User: The target is small ribosomal subunit protein uS8.

Target sequence: MNYPVGDFLIRIKNAYMAGKKEVVAPSSKNILAISKILEEEGYIKKTKENKEERKIIVELSYSGRIPALSDVKLVSKPSVHEYFGKRKLMRATRAHGISVVTTNKGIMTSKKARSIGVGGELICHIS

Starting nanobody: DVQLQASGGGSVQAGGSLRLSCVASQNIFDDSSMGWYRQVPGSQRERVALIREFFLYHAGSVEGRFTISRDNAKNSIYLQMNNLKPEDSAVYYCRAKYGFDYWGQGTQVTVSS

In silico complex, binder last:
Amino acid sequence: MNYPVGDFLIRIKNAYMAGKKEVVAPSSKNILAISKILEEEGYIKKTKENKEERKIIVELSYSGRIPALSDVKLVSKPSVHEYFGKRKLMRATRAHGISVVTTNKGIMTSKKARSIGVGGELICHIS
Amino acid sequence: DVQLQASGGGSVQAGGSLRLSCVASQNIFDDSSMGWYRQVPGSQRERVALIREFFLYHAGSVEGRFTISRDNAKNSIYLQMNNLKPEDSAVYYCRAKYGFDYWGQGTQVTVSS
Repeated sequence: MNYPVGDFLIRIKNAYMAGKKEVVAPSSKNILAISKILEEEGYIKKTKENKEERKIIVELSYSGRIPALSDVKLVSKPSVHEYFGKRKLMRATRAHGISVVTTNKGIMTSKKARSIGVGGELICHIS
Repeated sequence: DVQLQASGGGSVQAGGSLRLSCVASQNIFDDSSMGWYRQVPGSQRERVALIREFFLYHAGSVEGRFTISRDNAKNSIYLQMNNLKPEDSAVYYCRAKYGFDYWGQGTQVTVSS
């Protein structure tokens, strides 16, 4: 599967299901951006970057046995980029968790994209 | 534009309790990650507790002693702080992540031995 962001997110989900304390993943601009969003939103504890080895280390966060992240739902890529319709934005803002979008201003949550008035393509839902 | 107002700080002896409150200017709690951070002069702010739908986090240094909670009807989050220690002395800030980061003005907690 040539979807490094999706593979990263699934790796995080699987690590949580296995009760791991951390995940090591290849570093890239997009993976780092998504990892920082997860950190800021409280789905992971911390992102550490090893620039020499081009790796990131993601520290996972638990409350007792309860993982900070319970699910990742990857969204199928559309064949053409399109602006988020009002319905998709409303679903994202009303769904449990967050939605992550790629925009011409970078990768961000759908709520931030709405706040700054940019459209983009939906990547995933995280809860 | 979300505004946060934190209160409830003060001075207390070690072993004592305090309850911090943070009121948001609008109802955002179902759609946001909210938390308490603290800062000692010369250090970075550290996350003490975080609450969002279906998840509560407490830093290891305060686990079992501090409890974050929320009251959506009052647009508020709280931090119940029990068995306070001198090392808990800091300025405590509430934070809401709602598109942007919003921070309260901070409330001082001082714990004397």

All structures and outcomes here are computed predictions, not experimental measurements.

The first candidate changes the binder's L to I at position 56 and G to A at position 99. What happens?

Reply: Predicted affinity is higher, making this the incumbent, the design that further mutations build on. Position 56 keeps its backbone hydrogen bond to target S63, and position 99 still grazes target K111, K112 and S115. Binder K97 loses a salt bridge to target E40, so the contacts don't explain the gain.

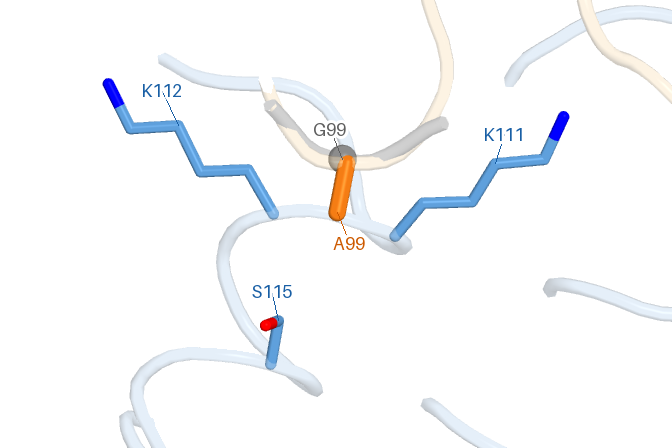
G to A at position 99 beside target K111, K112 and S115, with the old residue gray, the new orange and the target blue. Each close-up shows one of several predicted models, with close polar atoms joined by dashes; a bond that most other predictions lack is treated as absent in the text.

User: What about Y to S at position 57, H to Y at position 58 and Y to L at position 98?

Reply: This is expected to be a stronger binder and becomes the incumbent. Binder S57 stays peripheral, Y58 makes no lasting contact, and L98 touches target K111 more lightly than tyrosine did. Binder R47 gains a hydrogen bond to target I44's backbone, which may help, but no single mutation can be credited.

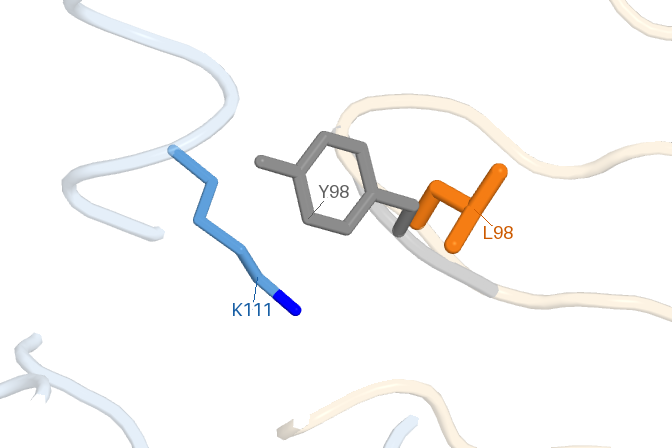
Y to L at position 98 beside target K111.

User: And S to R at position 33 with A to D at position 99?

Reply: Predicted affinity is much lower, so the incumbent stays. Binder S33 hydrogen-bonded to target E41's backbone, and A99 rested against target K111. The candidate cannot be placed reliably; arginine may be too bulky here.

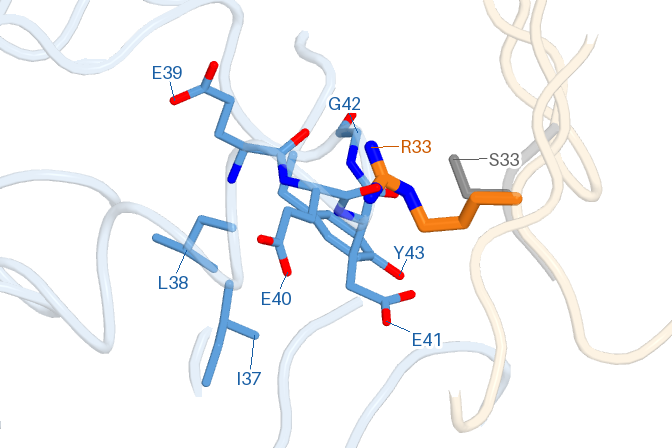
S to R at position 33, overlaid on the incumbent's complex near target E40, E41 and G42.

User: S to N at position 33, L to F at position 50 and R to Y at position 52?

Reply: These are computed to be highly unfavorable and are dropped. The original residues fitted against target E41, G42 and Y43, with binder R52 bonding to backbone at target G42 and A68. No dependable arrangement emerges, perhaps because that close fit is disrupted.

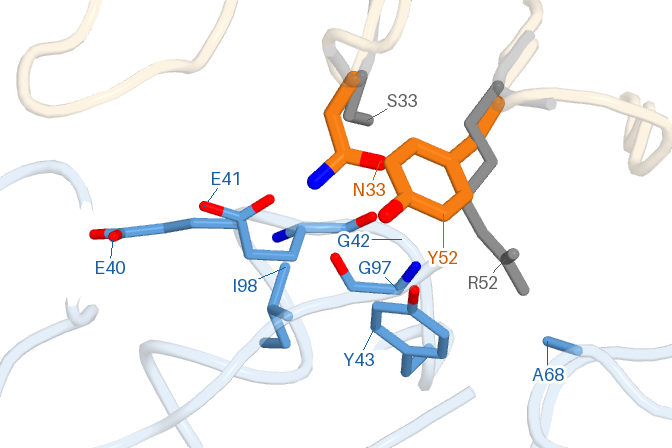
R to Y at position 52 and S to N at position 33, overlaid on the incumbent's complex near target E41, G42, Y43 and A68.

User: How about E to D at position 53, F to R at position 54 and K to G at position 97?

Reply: Predicted affinity is about the same, and the incumbent remains. Positions 53 and 54 let go of target H96, R54 meets target I66, and position 97 leaves target E41. The binder shifts, and new hydrogen bonds from its D31, R47 and R52 may compensate.

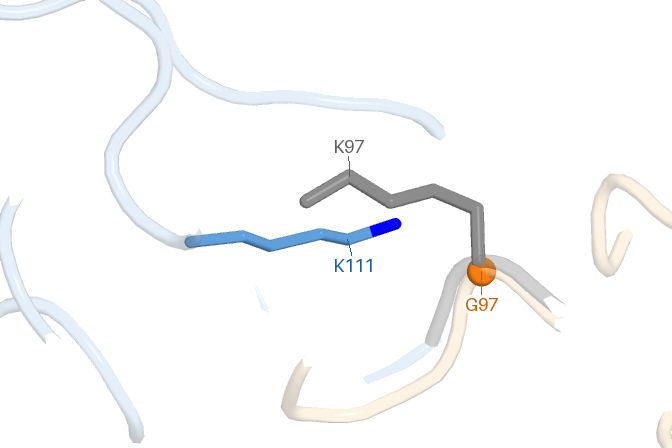
K to G at position 97 near target K111, with the incumbent overlaid on the new placement.

User: D to S at position 31, L to Y at position 50 and A to E at position 99?

Reply: This is expected to be a much weaker binder and is set aside. Binder Y50 adds a hydrogen bond to target E41's backbone, and E99 still contacts target K111. However, position 31 loses its backbone bond to K111 and binder R47 its bond to target I44, possibly outweighing that addition.

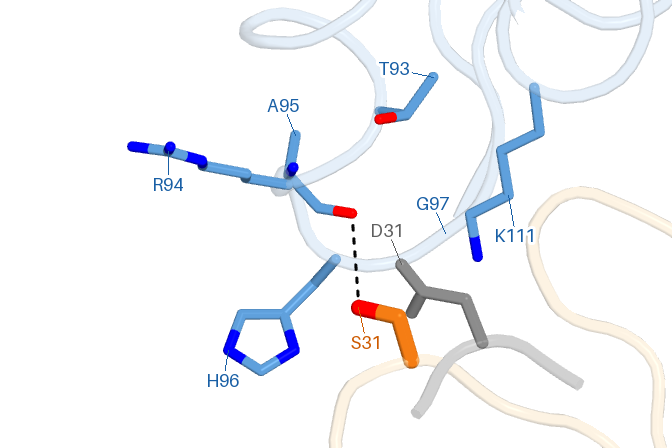
D to S at position 31 near target H96 and K111.

User: What of D to R at position 31 with I to L at position 56?

Reply: The pair is predicted to destabilize the complex greatly and is not kept. Position 56 still bonds to target S63, but position 31 trades target K111 for H96. The binder shifts, and its R95 releases target E40. Repulsion between the new arginine and K111 may contribute.

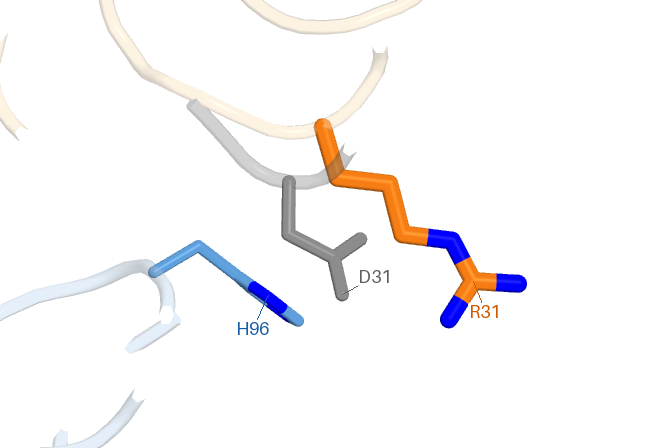
D to R at position 31 near target H96, with the incumbent overlaid on the new placement.

User: F to T at position 100 alone?

Reply: Predicted affinity is far lower, so phenylalanine stays. Its ring lay against target K112, S115 and I116. Threonine yields no reliable placement and is probably too small and polar to cover that helical patch.

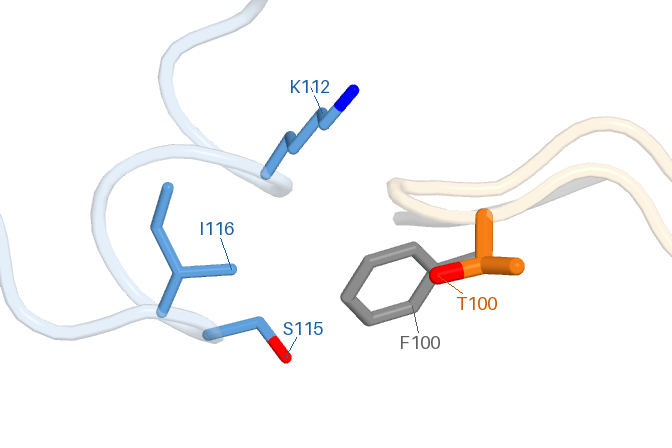
F to T at position 100, overlaid on the incumbent's complex near target K112, S115 and I116.

User: And K to L at position 97?

Reply: It is computed to be strongly unfavorable here, and the incumbent holds. Lysine lay against target E41, whereas leucine contacts target K111 as the binder shifts. Despite new bonds elsewhere, those to target K111 and I44 vanish, as does binder R95's to target E40, which may explain the drop.

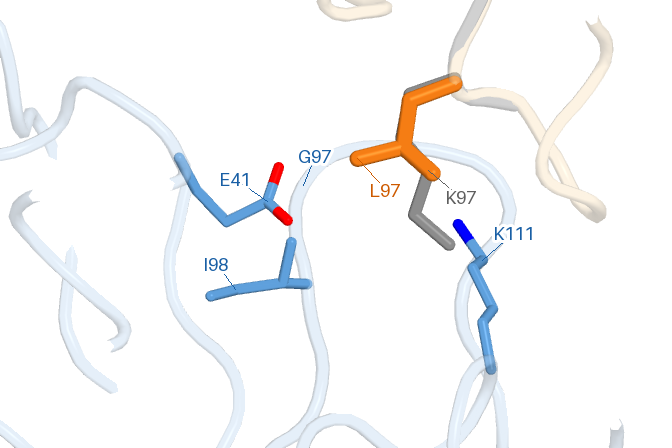
K to L at position 97 near target E41 and K111, with the incumbent overlaid on the new placement.

User: S to D at position 57?

Reply: Predicted affinity is essentially unchanged, so serine stays. It only brushed target S61 and Y62, while aspartate forms a salt bridge with target K45 and a hydrogen bond with S61. The cost of stripping water from these charges, and binder F55's lost contact with target I66, may cancel the benefit.

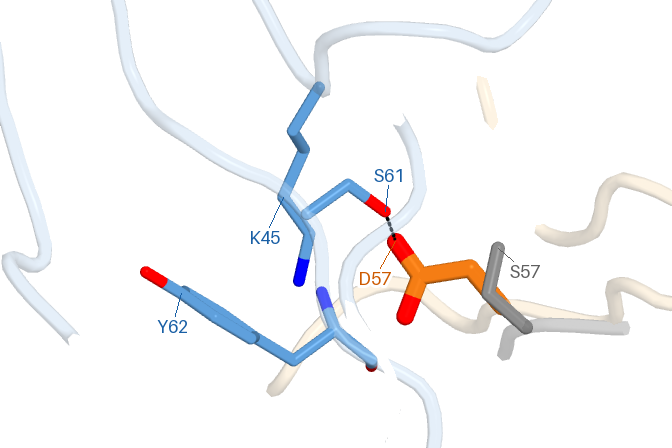
S to D at position 57 beside target K45, S61 and Y62.

User: What does D to A at position 101 do?

Reply: It is predicted to stabilize the complex and is carried forward. Aspartate sat near target E40, another negative charge. Alanine makes no persistent contact, so the gain probably comes from removing repulsion.

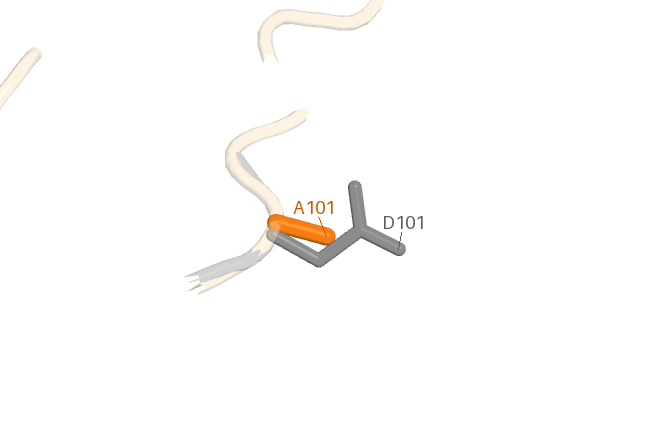
D to A at position 101, with no target residue close enough to draw.

User: F to Y at position 54?

Reply: The mutation is computed to be roughly neutral and is not adopted. Neither ring consistently touches the target, so the added hydroxyl presumably has little to engage.

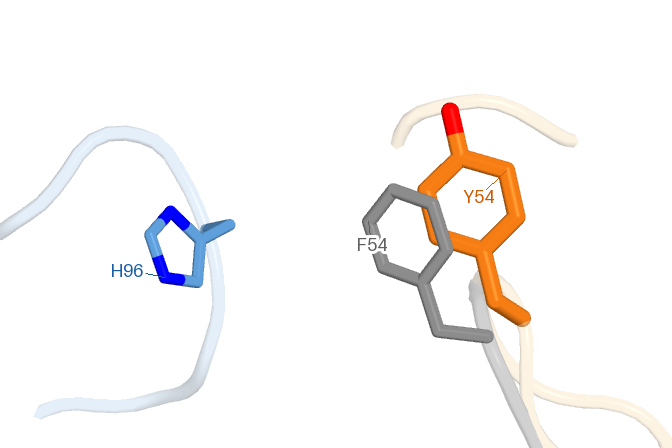
F to Y at position 54 near target H96.

User: R to K at position 52, Y to A at position 58 and K to N at position 97?

Reply: Predicted affinity is lower, leaving the incumbent in place. Binder K52 keeps the bond to target A68's backbone but loses that to G42, and N97 replaces a salt bridge to target E41 with a hydrogen bond. Either could contribute, while position 58 still only skims target K45.

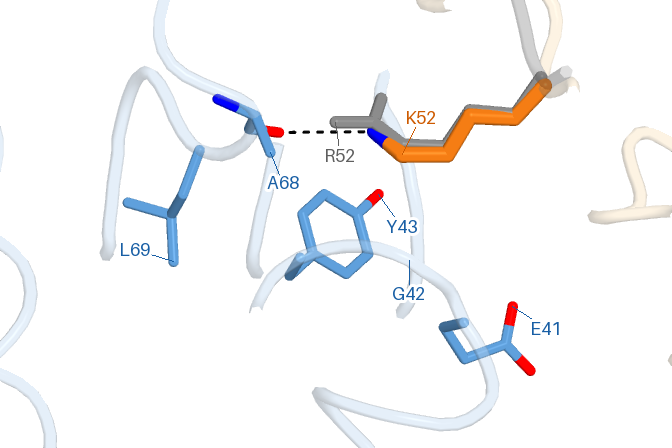
R to K at position 52 beside target E41, G42, Y43 and A68.

User: How about D to N at position 31 with L to G at position 50?

Reply: A much weaker binder is expected, so neither is kept. Binder D31 made a salt bridge and a backbone hydrogen bond with target K111, and L50 covered target G42. Removing both charge and cover may be why the candidate's placement is uncertain.

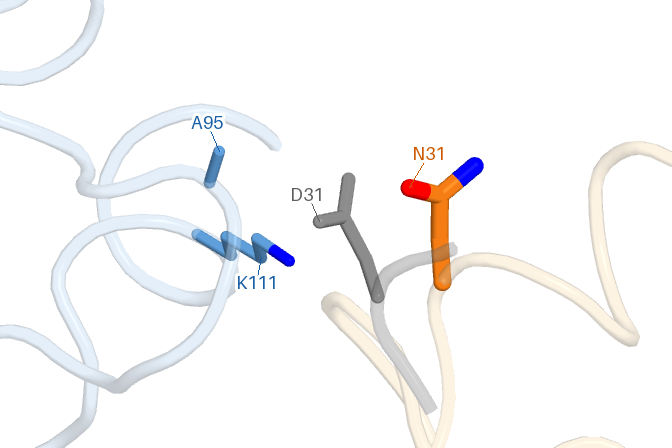
D to N at position 31 near target A95 and K111.

User: S to V at position 33 with K to L at position 97?

Reply: The pair is computed to be favorable and joins the incumbent. Binder V33 keeps contact with target E41, while L97 gives up the salt bridge but still lies against target E40 and E41, plausibly along their nonpolar stems. Binder R52 and Y58 gain hydrogen bonds to target E41 and K45, though binder D31 loses its backbone bond to target K111. This leucine was unfavorable earlier, so its effect may depend on V33, A101 or both.

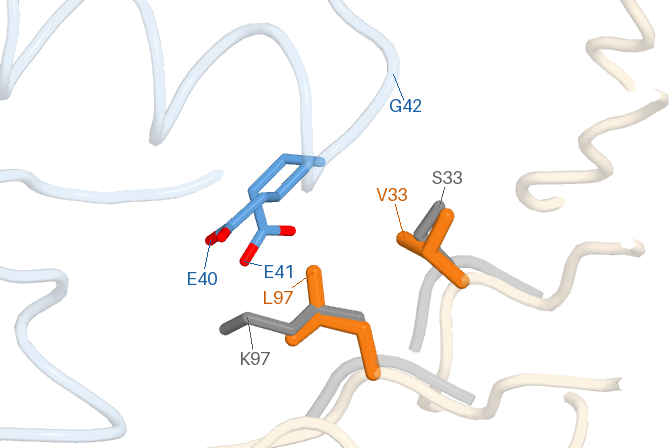
K to L at position 97 and S to V at position 33 beside target E40, E41 and G42.

User: R to I at position 52, F to R at position 55 and F to L at position 100?

Reply: These are predicted to destabilize the complex severely and are discarded. The binder docks differently: I52 meets target N14, R55 has no stable partner, and L100 lies by the target's N terminus. The replaced residues probably anchored it at target Y43, the S61 to A68 loop and the K112 helix.

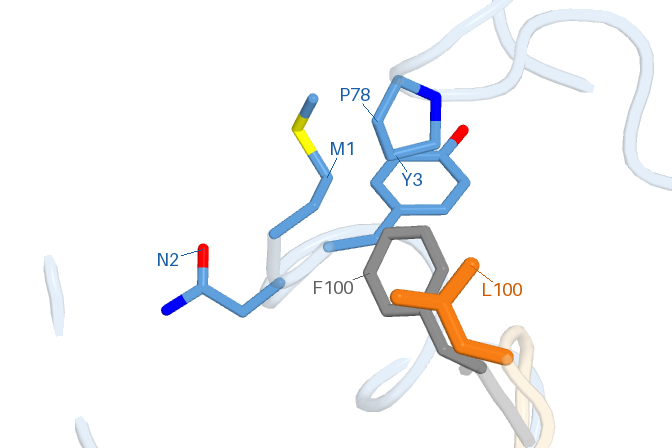
F to L at position 100 near target M1, N2, Y3 and P78, with the incumbent overlaid on the new placement.

User: And V to M at position 33 with R to I at position 52?

Reply: Predicted affinity is much lower, and the incumbent stands. No trustworthy placement emerges. Isoleucine cannot reproduce arginine's hydrogen bonds to the backbone of target E41, G42 and A68, and methionine may crowd E41 where valine fitted.

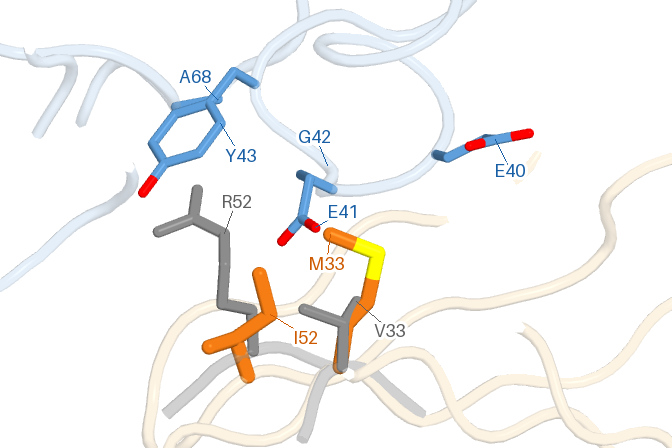
R to I at position 52 and V to M at position 33, overlaid on the incumbent's complex near target E41, G42 and A68.

User: F to L at position 55 with L to I at position 97?

Reply: This is computed to be very unfavorable and is not retained. Binder F55 spread across target S61, Y62, S63, P67 and A68, and L97 lay on target E40 and E41. The new arrangement is uncertain; losing the broad ring or altering the branching may spoil the fit.

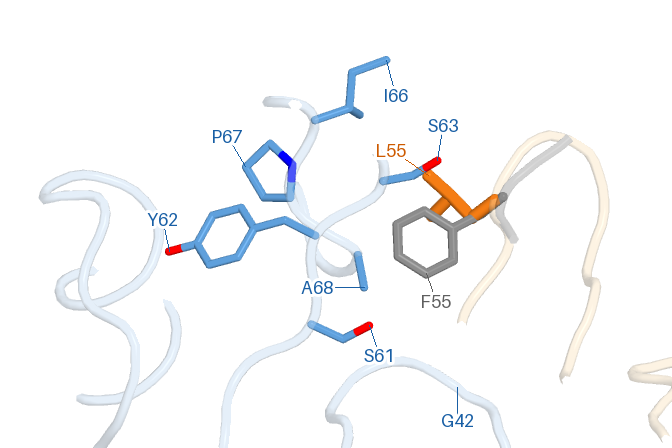
F to L at position 55 beside target S61, Y62, S63, P67 and A68.

User: Which design is best overall, and what does this target want?

Reply: The incumbent, which carries V33, I56, S57, Y58, L97, L98, A99 and A101, is expected to be a far stronger binder than the starting nanobody.

Final sequence: DVQLQASGGGSVQAGGSLRLSCVASQNIFDDSVMGWYRQVPGSQRERVALIREFFISYAGSVEGRFTISRDNAKNSIYLQMNNLKPEDSAVYYCRALLAFAYWGQGTQVTVSS

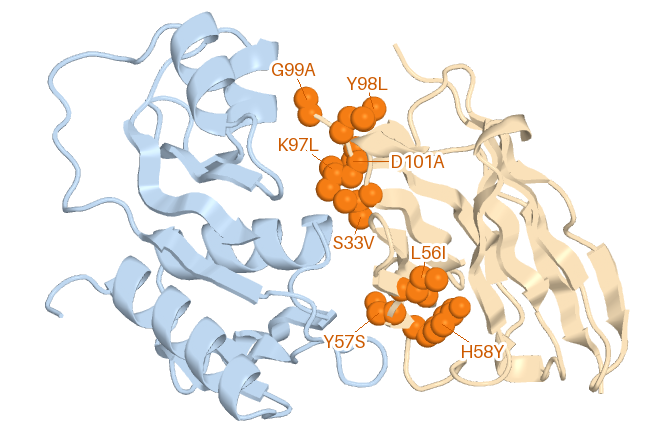
The final complex, with the target pale blue, the binder pale orange and side chains that differ from the start as orange spheres.

The predictions favor arginines at binder positions 47, 52 and 95, donating hydrogen bonds to the target's backbone between E39 and K45 and at A68. They also favor two aromatic anchors: F55 in CDR2 on the target's S61 to A68 loop, and F100 in CDR3 on target K112, S115 and I116. Modest nonpolar side chains at binder positions 33, 50 and 97 cover target E40 to G42, A99 meets target K111, and the backbone at positions 56 and 58 bonds to target S63 and K45.

The predictions argue against a negative charge at binder position 101 and a small polar residue at 100. With less certainty, since those mutations came in groups, they also disfavor bulk at position 33 and replacing D31, L50, R52 or F55.